User: A phenylalanine sits on a loop of this GIY-YIG nuclease family protein from Bradyrhizobium barranii, among charged neighbours. A nanobody faces it, numbered sequentially along its chain.

Target: MSADWSRRFLPPVREHRQLYVIQDPGSGFLKIGKAFDPEGRLSQFQTGTPHQLTIVHTHCCEDDAEAPALEPMVHRILAEHRVRGEWFNVTLDQAKAAIAQARAQLFR

Starting nanobody: QVQLVESGGGVVQAGGSLRLSCAASGSTFNIYAMAWYRQAPGNVRRLVAAISIVRGRINYEDSVRGRFTISRDNAENTVSLQMNSLKPEDTAIYYCNVEVEDDPLDRDYDSWGQGTQVTVSS

Structure prediction before any mutation:
Amino acid sequence: MSADWSRRFLPPVREHRQLYVIQDPGSGFLKIGKAFDPEGRLSQFQTGTPHQLTIVHTHCCEDDAEAPALEPMVHRILAEHRVRGEWFNVTLDQAKAAIAQARAQLFR
Amino acid sequence: QVQLVESGGGVVQAGGSLRLSCAASGSTFNIYAMAWYRQAPGNVRRLVAAISIVRGRINYEDSVRGRFTISRDNAENTVSLQMNSLKPEDTAIYYCNVEVEDDPLDRDYDSWGQGTQVTVSS
Repeated sequence: MSADWSRRFLPPVREHRQLYVIQDPGSGFLKIGKAFDPEGRLSQFQTGTPHQLTIVHTHCCEDDAEAPALEPMVHRILAEHRVRGEWFNVTLDQAKAAIAQARAQLFR
Repeated sequence: QVQLVESGGGVVQAGGSLRLSCAASGSTFNIYAMAWYRQAPGNVRRLVAAISIVRGRINYEDSVRGRFTISRDNAENTVSLQMNSLKPEDTAIYYCNVEVEDDPLDRDYDSWGQGTQVTVSS
């Protein structure tokens, strides 16, 4: 159930929350959050900016406890790069690395 | 801040039906997903059904698919769970959950109801 999975023309609401990474092309900052429906979440953000926001990554969580546990760990790992709220001045590779690190800690 | 009030729980015979309702009040335009969870004694709370507000997408736990229907009404402040063909294993406390977005200044959060008991007797 990786983010590479090719059912993307209209992704379903998952059985549980997924971790998402949204990019604001105006600033280049990444928002890292969780939602049942990341595409729906993006649509709500989109109304607040003329820049076309994009979901650049979705981490496919395996159960409903995973995203609520991972999100704060990822935020802590990236804390030195926090801009405001759930927005970080990091690259996508840095965000993915933080997710992988948090997941490794969660499942030790 | 969102406040949730659940109703519709009770005791019913196996094969029967119940309809749960959850009314949300407060800053309800900030809700972007609504869900029902349940917790049987000695078990963890588990997702039963979810609906996204913007896209209207729905998902169900496999054991309830075809028997339960999640919906929201035209006012969009109420989510319901129609539960048909109830079985003893559906006995649990059912909780309403909403995903509440904040703007980029604050984090998103969940809000939970107090729960409503559903008991299915054989």

Expert: That residue is the target's Phe36. Every structure and binding effect here is computed, not measured.

User: Does mutating tyrosine 32 to glutamine in CDR1 and glutamate 101 to tyrosine in CDR3 make binding more or less avid?

Expert: Far more avid, by prediction, so this design becomes the incumbent. Gln32 still touches target Arg41 and turns a contact with Gln44 into a hydrogen bond. Tyr101 trades a salt bridge with target Arg41 for contact with Phe45. Either mutation could be responsible.

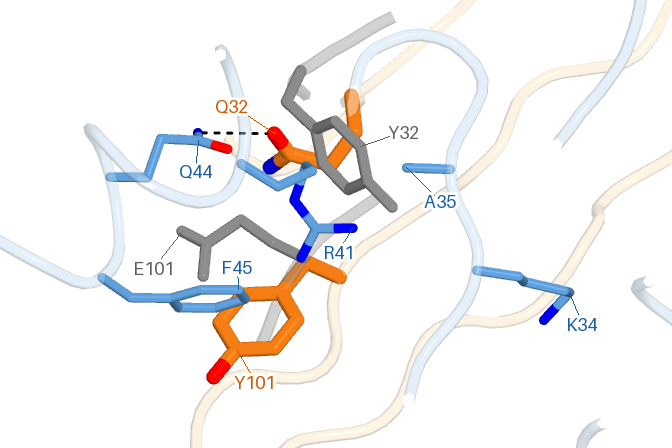
Gln32 and Tyr101 near target Arg41, Gln44 and Phe45, with old side chains gray, new ones orange and target residues blue. The close-ups each come from a single predicted structure, whose polar contacts are dashed; the text goes by what most predictions agree on, which may be fewer bonds.

User: True or false: serine 52 to arginine in CDR2 favors binding.

Expert: False; it is predicted to disfavor binding strongly. Ser52 grazes target Asp37, whereas the variant cannot be placed reliably. A long, charged side chain may not fit here.

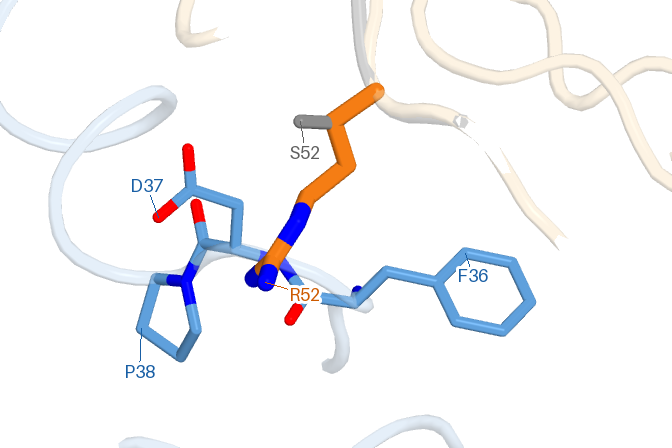
Arg52, laid onto the earlier pose, near target Phe36 and Asp37.

User: Does glutamine 32 to asparagine, with arginine 107 to lysine in CDR3, retain, exceed or fall short of the incumbent's binding?

Expert: It falls short in the prediction. Asn32 keeps glutamine's partners and Lys107, like arginine, only brushes target Glu86, so those contacts explain little. Binder Glu99 does lose a salt bridge to target Arg17.

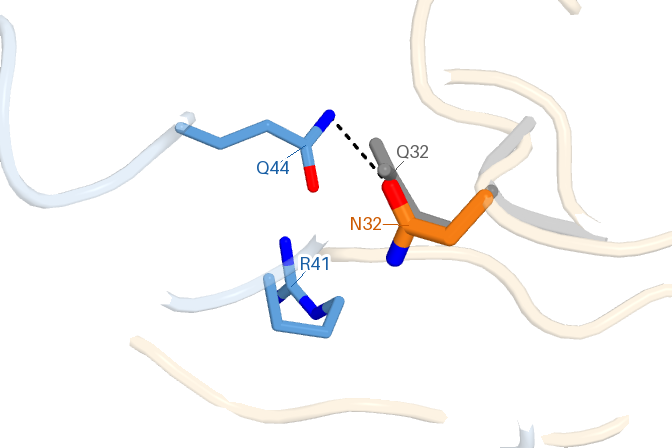
Asn32 near target Arg41 and Gln44.

User: Should glutamine 32 to aspartate be avoided?

Expert: Yes, predicted binding drops. Asp32 gains a salt bridge to target Arg41 but loses the hydrogen bond to Gln44. Glutamine's longer, neutral side chain seems better suited to spanning them.

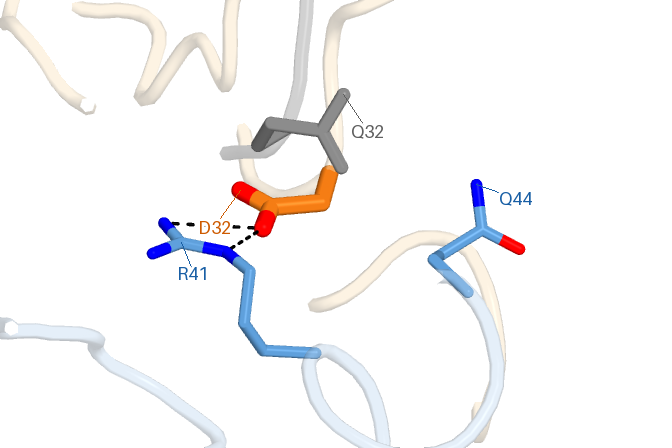
Asp32 near target Arg41 and Gln44.

User: Is binding more or less avid with tyrosine 101 to aspartate and aspartate 106 to arginine in CDR3?

Expert: Far less avid, as modelled, and no dependable pose emerges. Tyr101's ring against target Phe45 is gone, and a positive charge replaces the aspartate that pairs with target Lys31. Either could hurt.

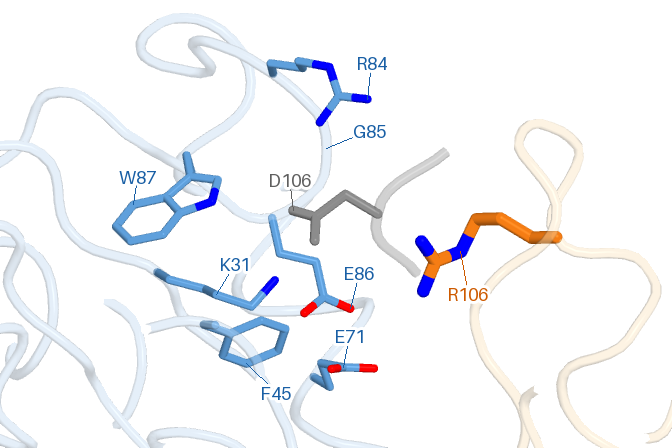
Arg106, laid onto the earlier pose, near target Lys31 and Glu86.

User: True or false: aspartate 103 to phenylalanine with aspartate 108 to serine, both in CDR3, favors binding.

Expert: True, by prediction, and both are carried forward. Asp103 hardly reaches target Arg84, while Phe103 rests against Gln44 and Phe45, plausibly covering exposed surface. Ser108 exchanges a salt bridge with target Arg41 for hydrogen bonding to Lys34. Their contributions cannot be separated.

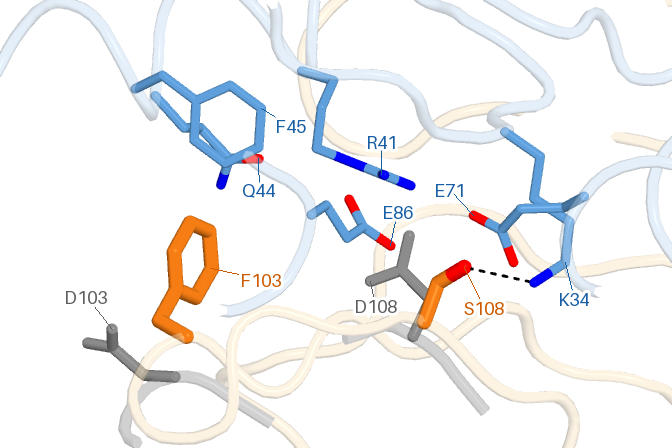
Phe103 and Ser108 near target Lys34, Gln44 and Phe45.

User: How does aspartate 106 to phenylalanine, with tyrosine 109 to leucine in CDR3, compare with the incumbent?

Expert: Its predicted binding falls far short. Phe106 still touches target Gly85 but loses the Lys31 salt bridge and the hydrogen bond to Glu86's backbone. Position 109 has no lasting contact either way, so the aspartate is the likelier loss.

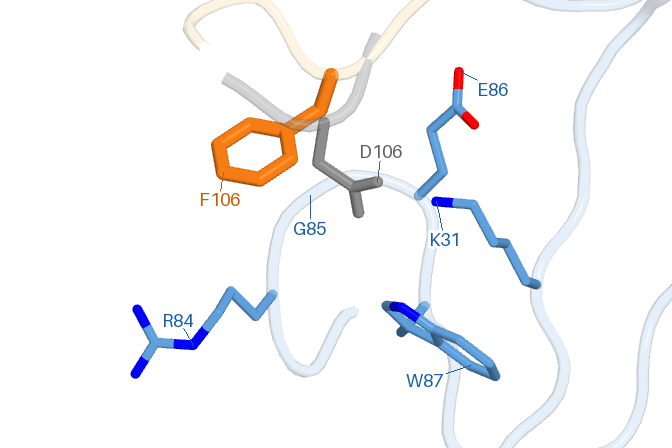
Phe106 near target Lys31, Gly85 and Glu86.

User: Should alanine 50 to leucine in CDR2 be avoided?

Expert: Not necessarily; it is predicted to be neutral, and Ala50 stays. Both side chains touch target Phe36, but binder Ser52 and Arg57 lose that ring, perhaps cancelling any gain.

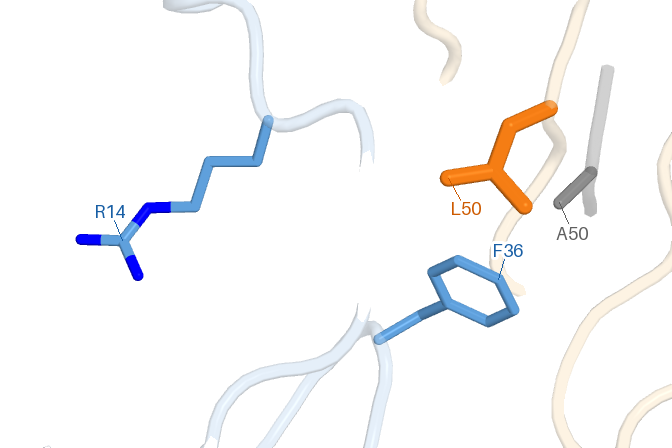
Leu50 near target Arg14 and Phe36.

User: Do arginine 55 to phenylalanine and arginine 57 to lysine, in CDR2, make binding more or less avid?

Expert: About equally avid in the model, so the incumbent stands. Salt bridges from position 55 to target Asp37 and from 57 to Glu15 vanish. Phe55 lies along target Glu39, Gly40 and Ser43, which may compensate, and Lys57 keeps the hydrogen bond to Phe36's backbone.

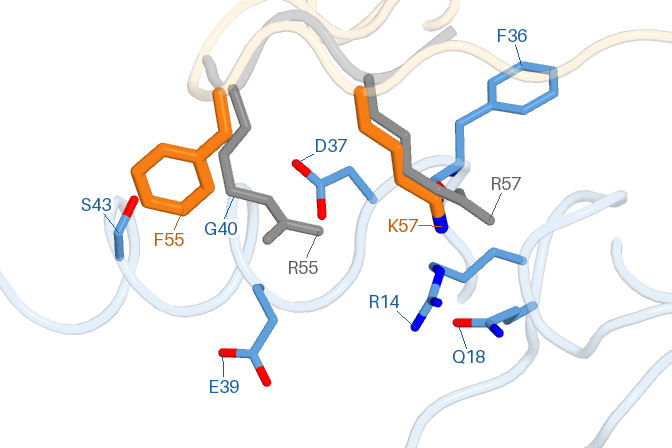
Phe55 and Lys57 near target Phe36, Asp37, Glu39 and Ser43.

User: True or false: arginine 57 to histidine with tyrosine 101 to glutamate favors binding.

Expert: False; predicted binding falls sharply. His57 loses arginine's hold on target Glu15, Phe36 and Asp37. Glu101 forms salt bridges with target Lys31 and Arg41, but puts a negative charge beside Glu86, to which tyrosine hydrogen-bonds. Both changes may cost.

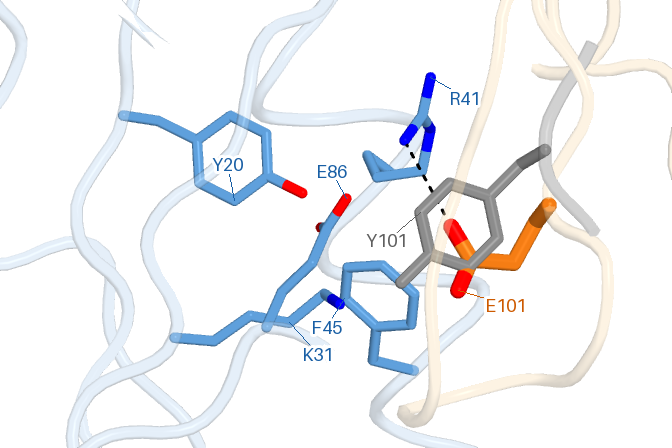
Glu101 near target Lys31, Arg41, Phe45 and Glu86.

User: Does valine 54 to glycine in CDR2, with aspartate 106 to leucine, retain the incumbent's binding?

Expert: It is predicted to fall far short, with no trustworthy pose. Glycine lacks the side chain that meets target Gly40 and Gln44, and leucine cannot pair with Lys31. Either loss might suffice.

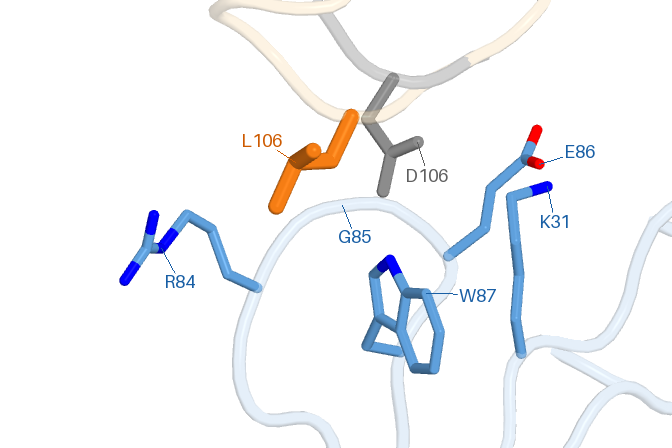
Leu106 near target Lys31, Gly85 and Glu86.

User: Should arginine 55 to glutamine, with glutamate 99 to tyrosine in CDR3, be avoided?

Expert: Yes, predicted binding drops steeply, and placement is uncertain. Glu99 forms salt bridges with target Arg17 and Arg41 and hydrogen-bonds to Phe36's backbone; a bulky, neutral ring probably cannot substitute. Arg55's charge pairing with target Asp37 goes too.

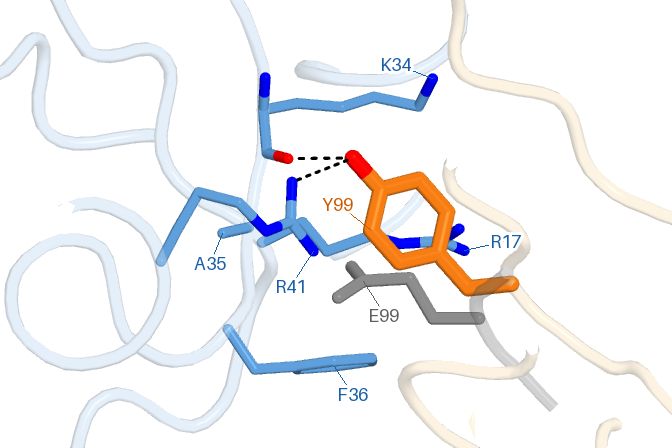
Tyr99 near target Arg17, Phe36 and Arg41.

User: Is serine 52 to isoleucine with arginine 55 to tyrosine more or less avid than the incumbent?

Expert: Far less avid, by prediction. Ile52 keeps target Phe36 and Asp37 and adds Val13, but loses serine's hydrogen bond. Tyr55 leaves target Asp37, Glu39 and Gly40 for Leu10. CDR2 seems to sit differently, and either mutation could be the cause.

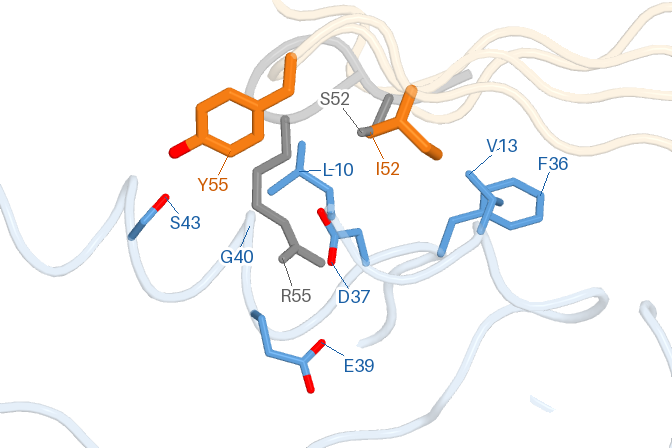
Ile52 and Tyr55 near target Leu10, Val13, Phe36 and Asp37.

User: True or false: isoleucine 51 to histidine with isoleucine 58 to valine, in CDR2, favors binding.

Expert: False; predicted binding is essentially unaffected, and neither is kept. Both isoleucines only skim target Phe36 and their replacements make no stable contact, so little seems at stake.

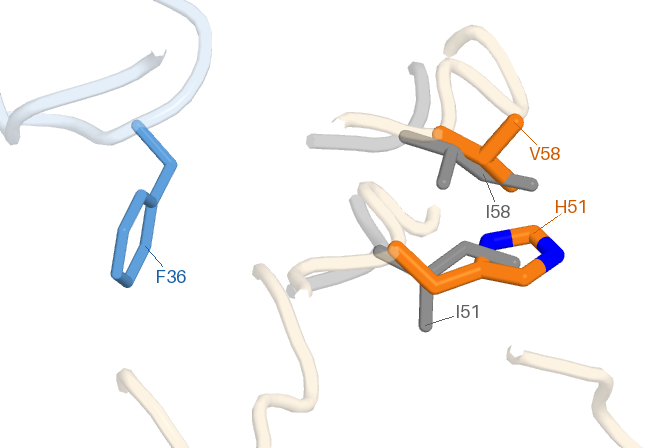
His51 and Val58 with target Phe36.

User: Does arginine 55 to lysine with glutamate 99 to tyrosine retain, exceed or fall short of the incumbent's binding?

Expert: It falls far short in the prediction, without a reliable pose. Lysine preserves the charge that pairs with target Asp37, so suspicion falls on losing Glu99's salt bridges, though that mutation is not isolated.

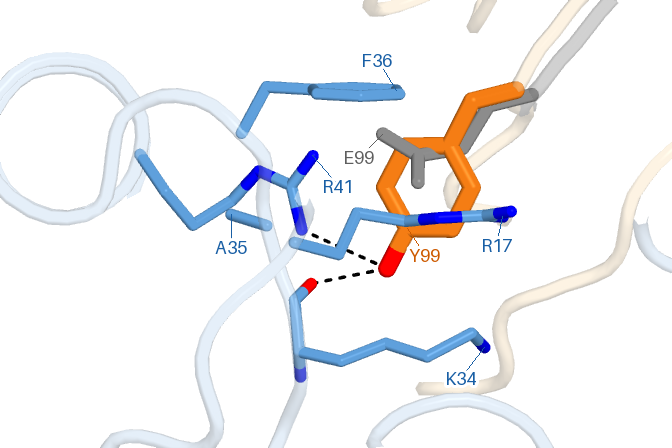
Tyr99 near target Arg17, Ala35 and Arg41.

User: Should tyrosine 101 to aspartate be avoided on its own?

Expert: Yes, predicted binding drops heavily. Tyr101 lies against target Arg41, Phe45 and Glu86 and hydrogen-bonds to Lys31 and Glu86. Asp101 offers only a salt bridge to Arg41. This mixed patch apparently prefers a large, neutral ring to a charge.

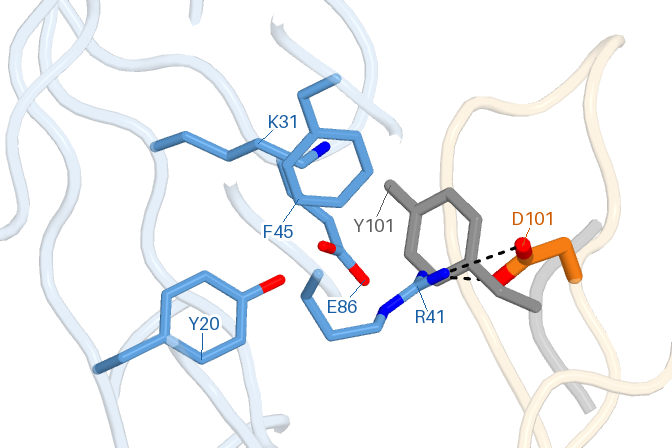
Asp101 near target Lys31, Arg41, Phe45 and Glu86.

User: Do arginine 55 to asparagine and glutamate 99 to serine make binding more or less avid?

Expert: Far less avid, as computed. Asn55 hydrogen-bonds to target Asp37 and Ser99 touches Phe36, but the salt bridges of both positions disappear. Serine is small, so lost charge, rather than bulk alone, may be the trouble at 99.

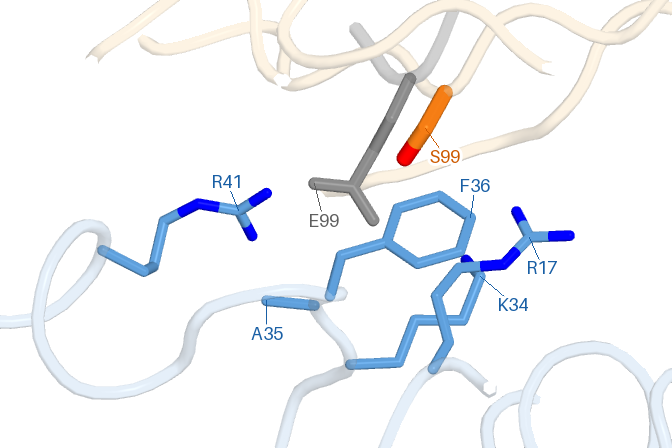
Ser99 near target Arg17, Phe36 and Arg41.

User: True or false: serine 52 to leucine favors binding.

Expert: True, by prediction, and it becomes the incumbent. Leu52 gives up the hydrogen bond to target Asp37 while still touching Asp37 and Phe36, probably offering the ring more nonpolar surface. Binder framework residue Arg45 also gains a salt bridge to target Asp64.

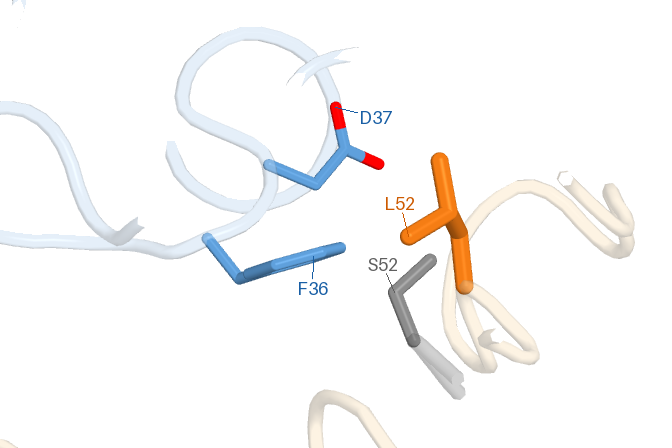
Leu52 near target Phe36 and Asp37.

User: How does arginine 55 to glycine with tyrosine 101 to arginine compare with the incumbent?

Expert: Predicted binding falls far short, and the pose moves. Gly55 loses target Asp37, Glu39 and Gly40. Arg101 keeps Phe45 and pairs with Glu86, but sits near the target's positive Lys31 and Arg41, which probably repel it. Either mutation may contribute.

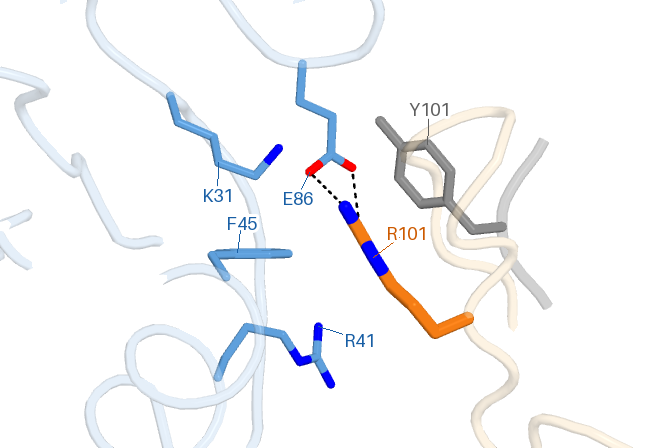
Arg101 near target Lys31, Arg41, Phe45 and Glu86.

User: Which design is best overall, and what does this target want?

Expert: The one carrying Gln32, Leu52, Tyr101, Phe103 and Ser108. It has a confidently modelled interface and is predicted to bind far better than the start.

Final nanobody: QVQLVESGGGVVQAGGSLRLSCAASGSTFNIQAMAWYRQAPGNVRRLVAAILIVRGRINYEDSVRGRFTISRDNAENTVSLQMNSLKPEDTAIYYCNVEVYDFPLDRSYDSWGQGTQVTVSS

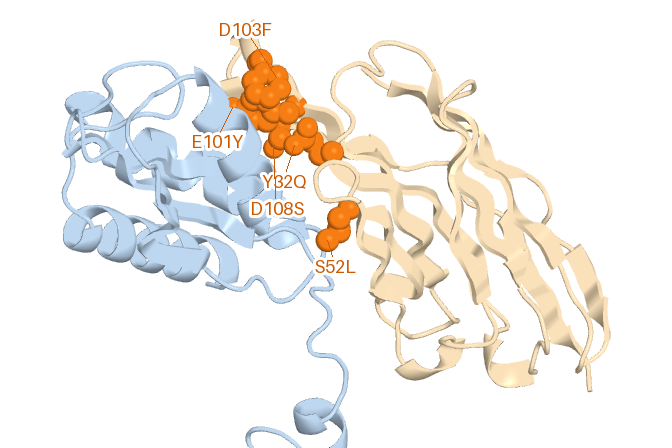
The whole final complex, target pale blue and binder pale orange, with side chains that differ from the start as orange spheres.

The predictions favor nonpolar side chains around target Phe36, notably Leu52, with alanine or leucine at 50. They favor rings at 101 and 103 against target Phe45, and glutamine at 32 between target Arg41 and Gln44. Acids appear to belong at 99, facing target Arg17 and Arg41, and at 106, facing Lys31, although both are only changed alongside other mutations. Arg55 pairs with target Asp37, but phenylalanine is tolerated there together with Lys57.

They disfavor arginine at 52, aspartate at 32, a charge at 101, and designs that remove the acid at 99 or 106. A new salt bridge is no guarantee of better predicted binding when it displaces a well-fitting neutral side chain.